# Nanobody design against a bacterial rhodanese domain-containing protein

The target, a rhodanese domain-containing protein from bacteria: MHKTISTEELKKKLDARGADFILVDVLSKEKYAARHVPGAKNIPETPDYAKTFEAALQVPKETEIAVYCSSSTCHASVRAADTLEKAGYTNVLHYKDGIAGWEQAGLAFTPAE

The starting nanobody (VHH): QVQLVESGGSLVQPGGSLRLSCAASGRTYLINVVGWFRQAPGKEREFVAAIEWDGDSTNYADSAKGRFTLSRDNTKNTVYLQMNSLKPDDTAVYYCAAMNYGLGSERAYDYAYWGQGTQVTVSS

This is the structural model for those sequences.
């Protein structure tokens, strides 16, 4: 079972200056370009996600990483989190509410409207 | 830690062009937005332009729109500011800065990492 992070907790982390924290949007390149949580990097979920992730981003295994997709019913982010944990990343968080949770809280996206 | 180094500042004639570079090193995975600010003698530092590190969003100050263009080379961890149609009023020290989270911002206070600056002088 993955640790989860709430919308409120995520906003606090994103507002903190100098934090050593990485947010990853696992949706397609097209969905990310249309809108994403400010500060998210896009590493789309693939069958061999650990390989995809490590090709895109070279970080220590203890780095705090949160992953998200569209909503609590989107399974790509839980698969991504599970895959990263199995690959030895020790500090993975699941933002399970995803895009839907961020929108429901009335928070801004990138790009801005 | 993130280190930013600006380069490309020089003396140019009015109407000329310059390309500034901002090279990032260190823990660059913490960077989300790179912004350019400038400060003329006796004036406050002012926003010029900002670009999302991992995405496509850009934001330009009114004084830069139509004349300045941001681009990046992710393989070199470098952001470029192409400055065309330069005017004497563009004379300033140009700084690059980086935000580690949040929305891109025109406020210098929101940027956690700063370069040392590069001088641009536009002289008739």
């Amino acid at each position: 079972m993955h640790k989860t992070i709430s919308t409120e907790e995520l906003k606090k982390k994103l507002d903190a200056r100098g934090a050593d924290f990485i947010l990853v949007d696992v949706l397609s390149k097209e969905k990310y370009a249309a809108r994403h949580v400010p500060g998210a990097k896009n590493i789309p979920e693939t069958p061999d996600y650990a390989k995809t992730f490590e090709a895109a981003l070279q970080v220590p295994k203890e780095t705090e990483i949160a992953v998200y997709c569209s909503s609590s019913t989107c399974h790509a982010s839980v698969r991504a989190a599970d895959t990263l944990e199995k690959a030895g990343y020790t500090n993975v968080l699941h933002y399970k509410d995803g895009i839907a949770g961020w929108e429901q809280a009335g928070l801004a996206f990138t790009p801005a409207e | 830690q993130v280190q930013l180094v600006e380069s490309g500042g020089s003396l140019v004639q009015p109407g000329g062009s310059l390309r500034l570079s901002c090279a990032a090193s260190g823990r660059t995975y913490l960077i989300n937005v790179v912004g350019w600010f400038r400060q003329a003698p006796g004036k406050e530092r002012e926003f010029v332009a900002a670009i999302e590190w991992d995405g496509d969003s850009t934001n330009y100050a009114d004084s830069a729109k139509g004349r300045f263009t941001l681009s990046r080379d992710n393989t070199k961890n470098t952001v470029y500011l192409q400055m065309n149609s330069l005017k004497p009023d563009d004379t300033a020290v140009y700084y690059c800065a980086a935000m580690n989270y949040g929305l891109g911002s025109e406020r210098a206070y929101d940027y956690a990492y700063w370069g040392q600056g590069t001088q641009v002088t536009v002289s008739s």

The site centers on two target loops, R17 to F21 and H36 to K41, with the helical L14 beside them. The nanobody's CDR1 meets the target's D20, I22, G39, K41 and V59, while CDR2 reaches H36 and K41. CDR3 lies against the target's L14, R17 to A19, P38 and A108.

All structures and binding effects described here come from computation, and none has been measured. Numbering is sequential along each chain and follows no antibody scheme. Edits are always in the binder, and each design is compared with the template, the best design up to that point.

## CDR3 along the target's L14 and R17

The first design makes Y101L in CDR3, where the tyrosine rests against the target's L14. The predicted effect is positive, and this design becomes the template. The leucine keeps that contact and adds the target's F21 and G39. Nearby, binder N100 gains a hydrogen bond to the backbone of target F21, and binder L103 reaches target L14. A compact, branched side chain probably settles into this hydrophobic recess more easily than a ring.

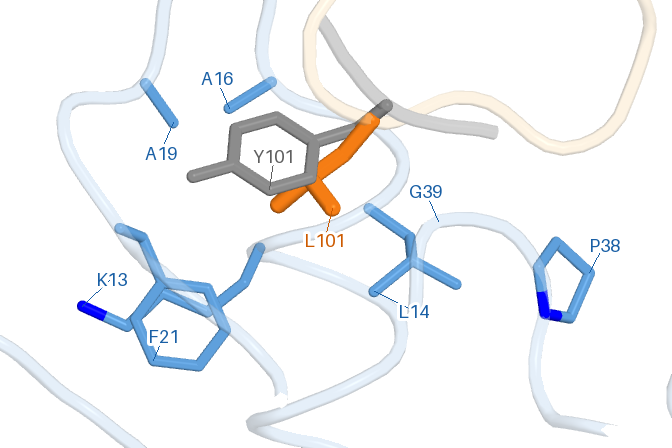
Y101L near the target's L14, F21 and G39, with the old side chain gray, the new one orange and target residues blue. Each close-up shows one of several predicted models, with close polar atoms joined by dashes; the text follows the consensus of the predictions, so the two can differ.

Y109E replaces a CDR3 tyrosine that only grazes the target's R17 in this template. The predicted effect is neutral, so the template stays. The glutamate finds no lasting partner, although an arginine is close, which suggests that the side chain at 109 contributes little here.

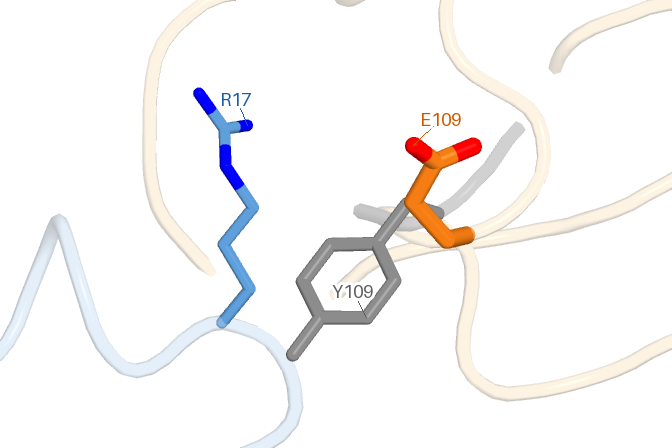
Y109E beside the target's R17.

I31F/G102S/Y109I alters CDR1 and CDR3 together. The backbone of binder I31 hydrogen bonds to the target's K41, G102 forms a backbone-to-backbone hydrogen bond with target L14, and Y109 brushes target R17. Here the predicted effect is strongly negative. The complex cannot be modelled with confidence, so there are no new contacts to interpret, and no single edit can be blamed.

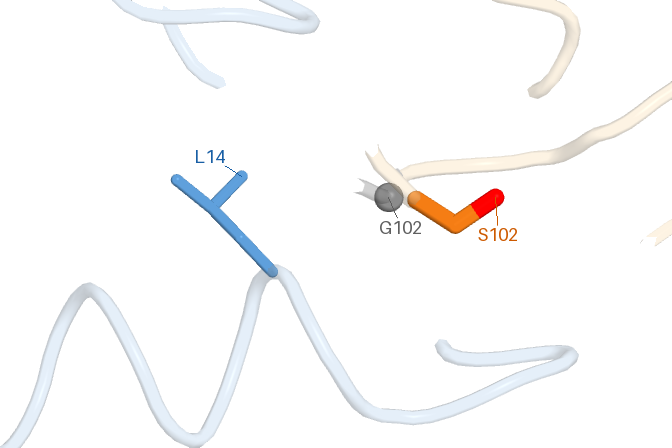
G102S beside the target's L14.

L101W puts a large aromatic side chain in place of the leucine that touches the target's L14, F21 and G39. Its predicted effect is negative. The tryptophan lies against target R17 instead, and binder N32 and N100 lose their hydrogen bonds to the backbone of target G39 and F21. New contacts, including a salt bridge from binder D110 to target R17, do not compensate. The indole is probably too large for the recess.

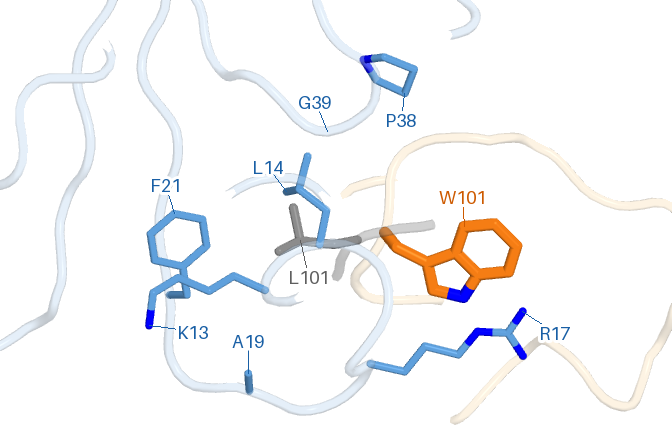
L101W among the target's L14, R17, F21 and G39.

Y111I changes a CDR3 residue whose backbone hydrogen bonds to the target's R17. The predicted effect is negative. That bond survives, but binder L101 loses the target's F21 and G39, and binder N100 loses its bond to F21. The tyrosine may help hold CDR3 in a shape that seats these residues.

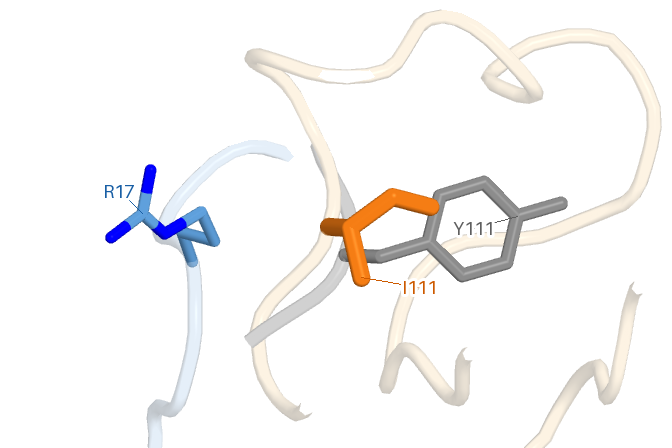
Y111I beside the target's R17.

## CDR1 and the body of CDR3

Y29V/L30N/N32V rewrites much of CDR1. Binder Y29 lies against the target's L57, V59 and P60 and makes a backbone hydrogen bond to K41. L30 touches target D20, and N32 hydrogen bonds to target K41 and the G39 backbone. The combination has a large negative predicted effect and yields no reliable binding mode. Losing an aromatic surface and a hydrogen-bonding amide together could explain this, but the edits are not separated.

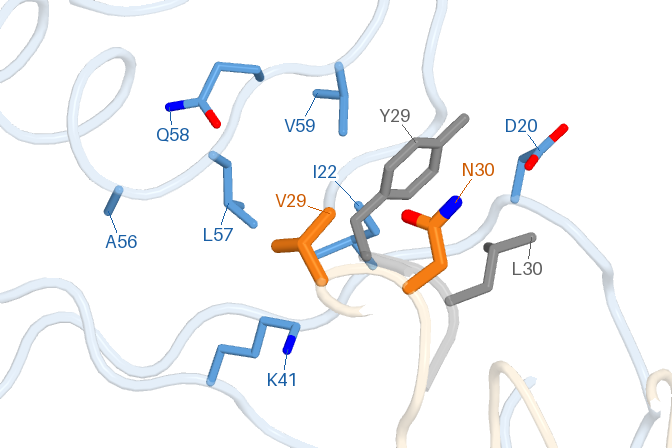
Y29V and L30N near the target's D20, K41, L57 and V59.

L103P replaces a CDR3 leucine in contact with the target's L14. The predicted effect is positive, and the edit joins Y101L in the template. The proline sits against target P38, while binder N32 and N100 lose hydrogen bonds, so the contacts alone do not explain the gain. Proline restricts the backbone and may steady a useful loop shape.

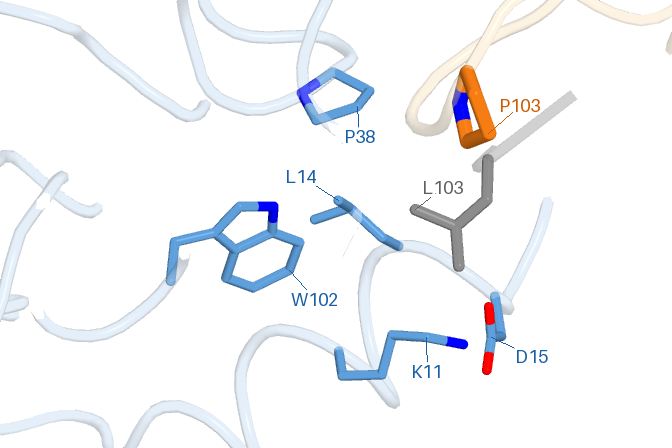
L103P near the target's L14 and P38.

N100T shortens a CDR3 residue that now makes only light contact with the target's G18 and A19. For this design the predicted effect is negative. The threonine touches target G18 and hydrogen bonds to the backbone of G18 and A19, so the loss is not evident from the contacts. Branching close to the backbone may suit this part of CDR3 poorly.

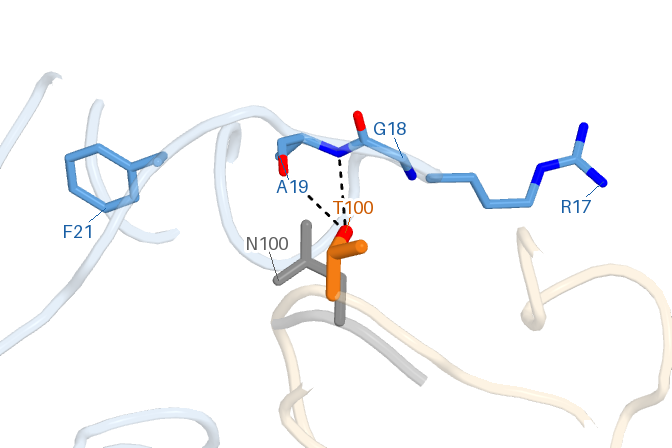
N100T beside the target's G18 and A19.

A112D adds a charge at a CDR3 position with no consistent contact to the target. The predicted effect comes out negative. The aspartate forms a salt bridge with target R17, and binder N32 and N100 regain hydrogen bonds, but binder L101 loses target G39. An exposed salt bridge may be worth less than a well-seated leucine.

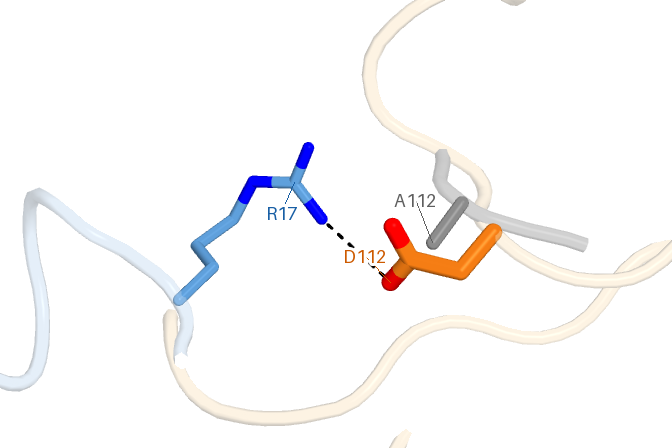
A112D beside the target's R17.

## CDR2 and the patch around the target's F21

Y29S/D54G/L101S shrinks a side chain in each CDR. Binder Y29 touches the target's I22 and V59 and bonds to K41 through its backbone. D54 forms a salt bridge with target K41, and L101 contacts target L14, F21 and G39. The predicted effect is strongly negative, and the binder cannot be placed with confidence. The loss of hydrophobic surface at 29 and 101 is a plausible cause, though untested on its own.

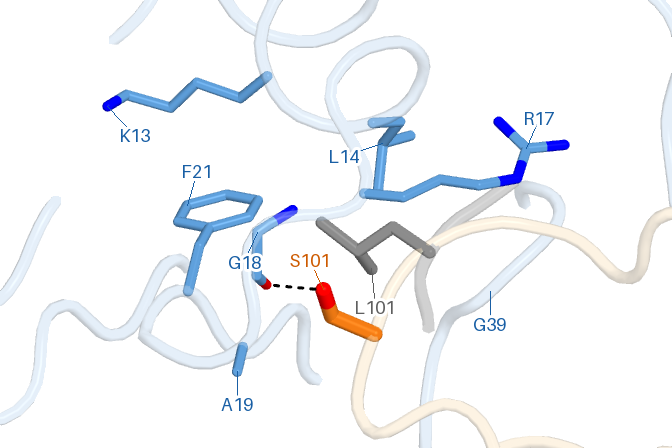
L101S near the target's L14, F21 and G39.

D54G/G55S/D110Y edits CDR2 and CDR3. Binder D54 and D110 form salt bridges with the target's K41 and R17 respectively, and G55 skims target Y32. The predicted effect is positive, and all three edits enter the template. Binder S55 now rests against target Y32, G54 lightly touches it, and Y110 lies against target D15. Binder N32 and E52 gain hydrogen bonds to the target's G39 backbone, and N32 also bonds to K41, while binder I31 loses its K41 bond and P103 loosens from target P38. Closer seating of CDR2 may contribute, but no edit can be credited alone. Neither salt bridge appears essential.

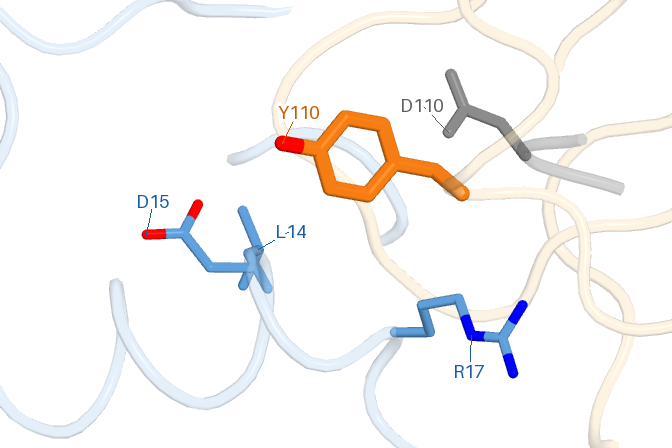
D110Y near the target's L14, D15 and R17.

N100R/L101R/Y110D puts three charges into CDR3. In the template, N100 hydrogen bonds to the backbone of the target's G18 and F21, L101 nestles among target L14, G18, F21, L23 and G39, and Y110 touches target D15. A large negative effect is predicted, with no trustworthy arrangement of the complex. Arginine in a hydrophobic recess is a likely problem, though the other edits may share the blame.

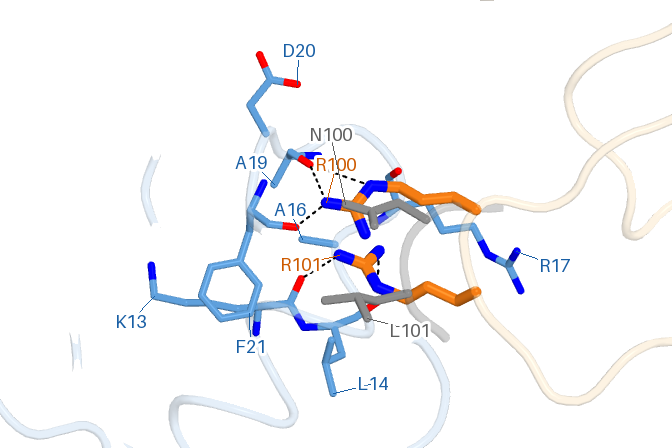
L101R and N100R near the target's L14, R17 and F21.

## CDR3 between the target's L14 and P38

G102W adds bulk where binder glycine makes slight contact with the target's L14 and P38. The predicted effect is strongly negative. The tryptophan lies against target P38, and binder I31 regains its bond to target K41. However, binder N100 and L101 lose target G18, and Y109 no longer rests against target R17. The ring probably levers CDR3 away from that target loop.

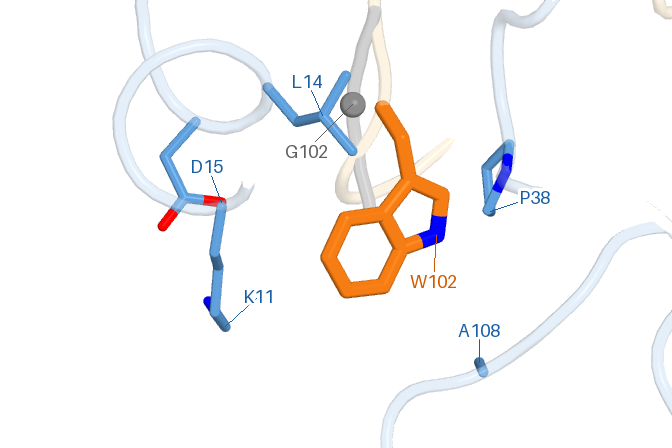
G102W near the target's L14 and P38.

L101Y restores the starting tyrosine in place of the leucine surrounded by the target's L14, G18, F21, L23 and G39. The predicted effect is negative by a wide margin. The tyrosine reaches only target L14 and P38, and binder N100 loses its bond to target G18, despite some added CDR1 contacts. As with tryptophan, the ring seems unable to enter the space beside target F21.

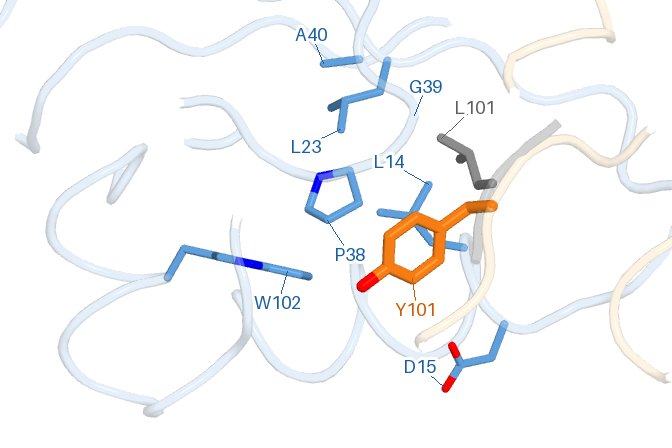
L101Y near the target's L14, L23, P38 and G39.

G102D tries an acidic side chain at the glycine that grazes the target's L14 and P38. The predicted effect is essentially nil, and glycine is kept. The aspartate touches target P38 and forms a backbone-to-backbone hydrogen bond with it. Binder N100 and L101 lose target G18 but pick up A19 and K13 respectively, and P103 settles against target L14. The loop can apparently adjust to a modest side chain here, though not to tryptophan.

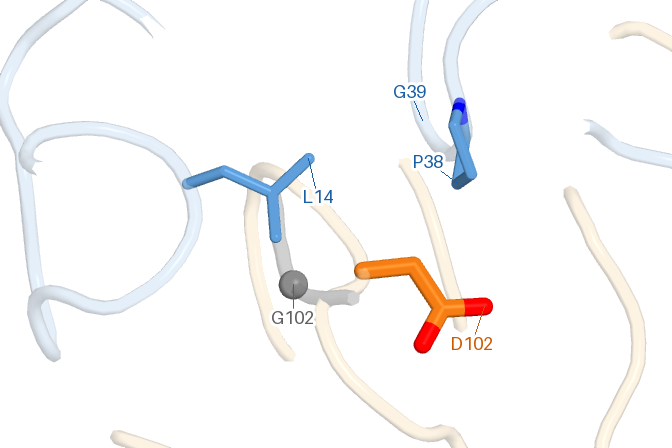
G102D near the target's L14, P38 and G39.

## The target's H36 to K41 loop and its flanks

N32D turns an amide into a carboxylate in CDR1, where the asparagine hydrogen bonds to the target's K41 and G39 backbone. The predicted effect is strongly negative, and no dependable complex emerges. Aspartate might seem a good partner for lysine, but its side chain cannot donate a hydrogen bond. It probably leaves a partly buried charge facing the backbone carbonyl of target G39.

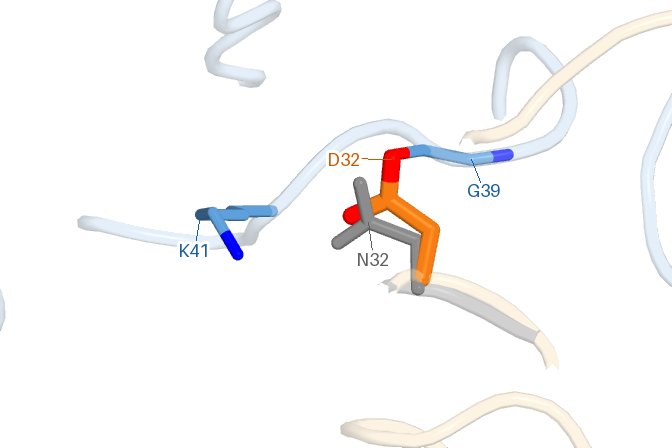
N32D, laid onto the template's pose, beside the target's G39 and K41.

S55R lengthens the CDR2 residue that touches the target's Y32. The predicted effect is neutral, and serine stays. The arginine extends across target Y32, A33, H36 and P111, and CDR3 adds contacts, but binder E52 loses its packing against target H36 and T110 and its bond to G39. The gains and losses appear to cancel.

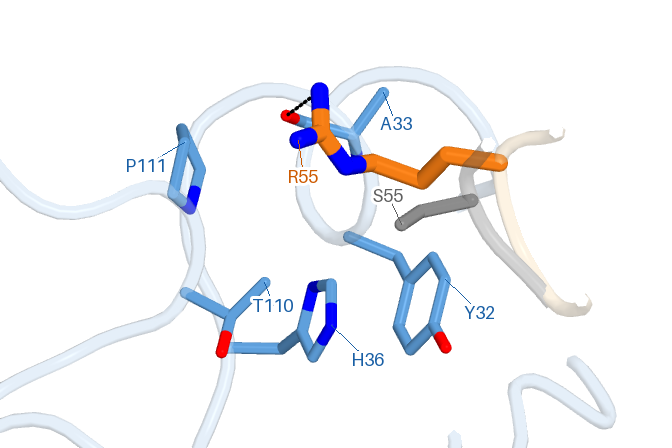
S55R near the target's Y32, A33, H36 and P111.

Y29S/L30Y/Y109L involves CDR1 and CDR3. Binder Y29 touches the target's V59 and bonds to K41 through its backbone, L30 touches target D20, and Y109 lies against target R17 with a backbone hydrogen bond to it. The predicted effect is large and negative, and the binder's position becomes uncertain. Every design that replaces Y29 fares this way, which hints that its ring matters, but each also carries other edits.

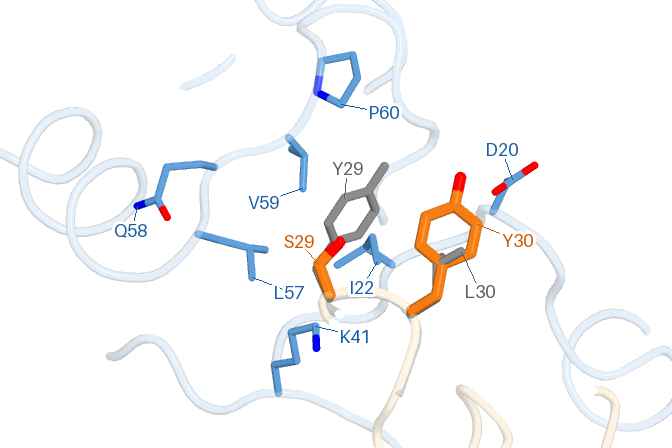
Y29S and L30Y, laid onto the template's pose, near the target's D20, K41 and V59.

G102V/P103L/Y110H changes three CDR3 residues. G102 and P103 both lightly touch the target's L14 and P38, P103 also brushes D15 and A108, and Y110 rests against target D15. The combined predicted effect is strongly negative, with no credible binding mode. A branched residue at 102 and the loss of proline may distort the loop, although their separate effects are unknown.

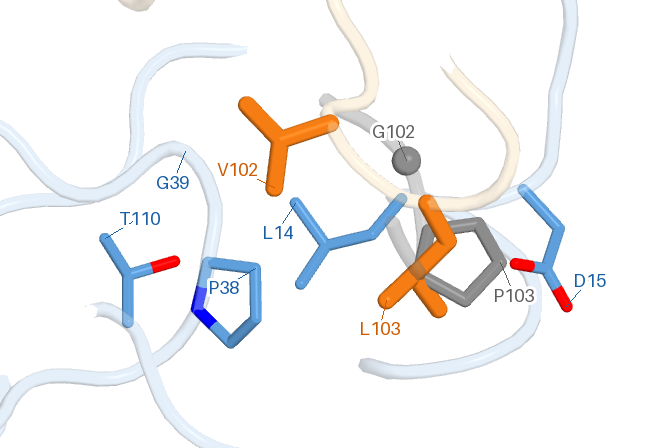
G102V and P103L near the target's L14, D15 and P38.

## What the target wants from a binder

The best design carries D54G/G55S/Y101L/L103P/D110Y: QVQLVESGGSLVQPGGSLRLSCAASGRTYLINVVGWFRQAPGKEREFVAAIEWGSDSTNYADSAKGRFTLSRDNTKNTVYLQMNSLKPDDTAVYYCAAMNLGPGSERAYYYAYWGQGTQVTVSS

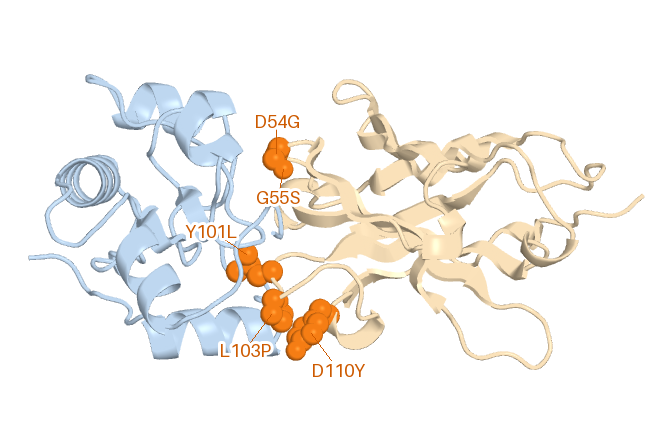
The whole final complex, with the target pale blue, the binder pale orange and side chains that differ from the start as orange spheres.

Its predicted effect relative to the start is strongly positive, although the modelled interface is only moderately confident.

The predictions favor a compact hydrophobic side chain at binder position 101, with leucine filling the recess among the target's L14, F21, L23 and G39. They also favor asparagine at binder positions 32 and 100, where neutral amides can hydrogen bond to the target's backbone at G39 and at G18 and F21. CDR3 does best with a small residue at 102, proline at 103 and tyrosine at 111, probably for the sake of its shape.

Around this core, binder R27 and L30 meet the target's D20, Y29 covers V59, E52 engages H36 and G39, and Y109 lies along R17. Their individual importance is less certain. Binder G54, S55 and Y110 are supported as a set, and positions 55 and 109 each tolerate a charged replacement.

The predictions disfavor aromatic rings at binder position 101, tryptophan at 102 and aspartate at 32. They also give little reason to pursue salt bridges with the target's R17 or K41, since an added contact seems to count for little when it unseats the core.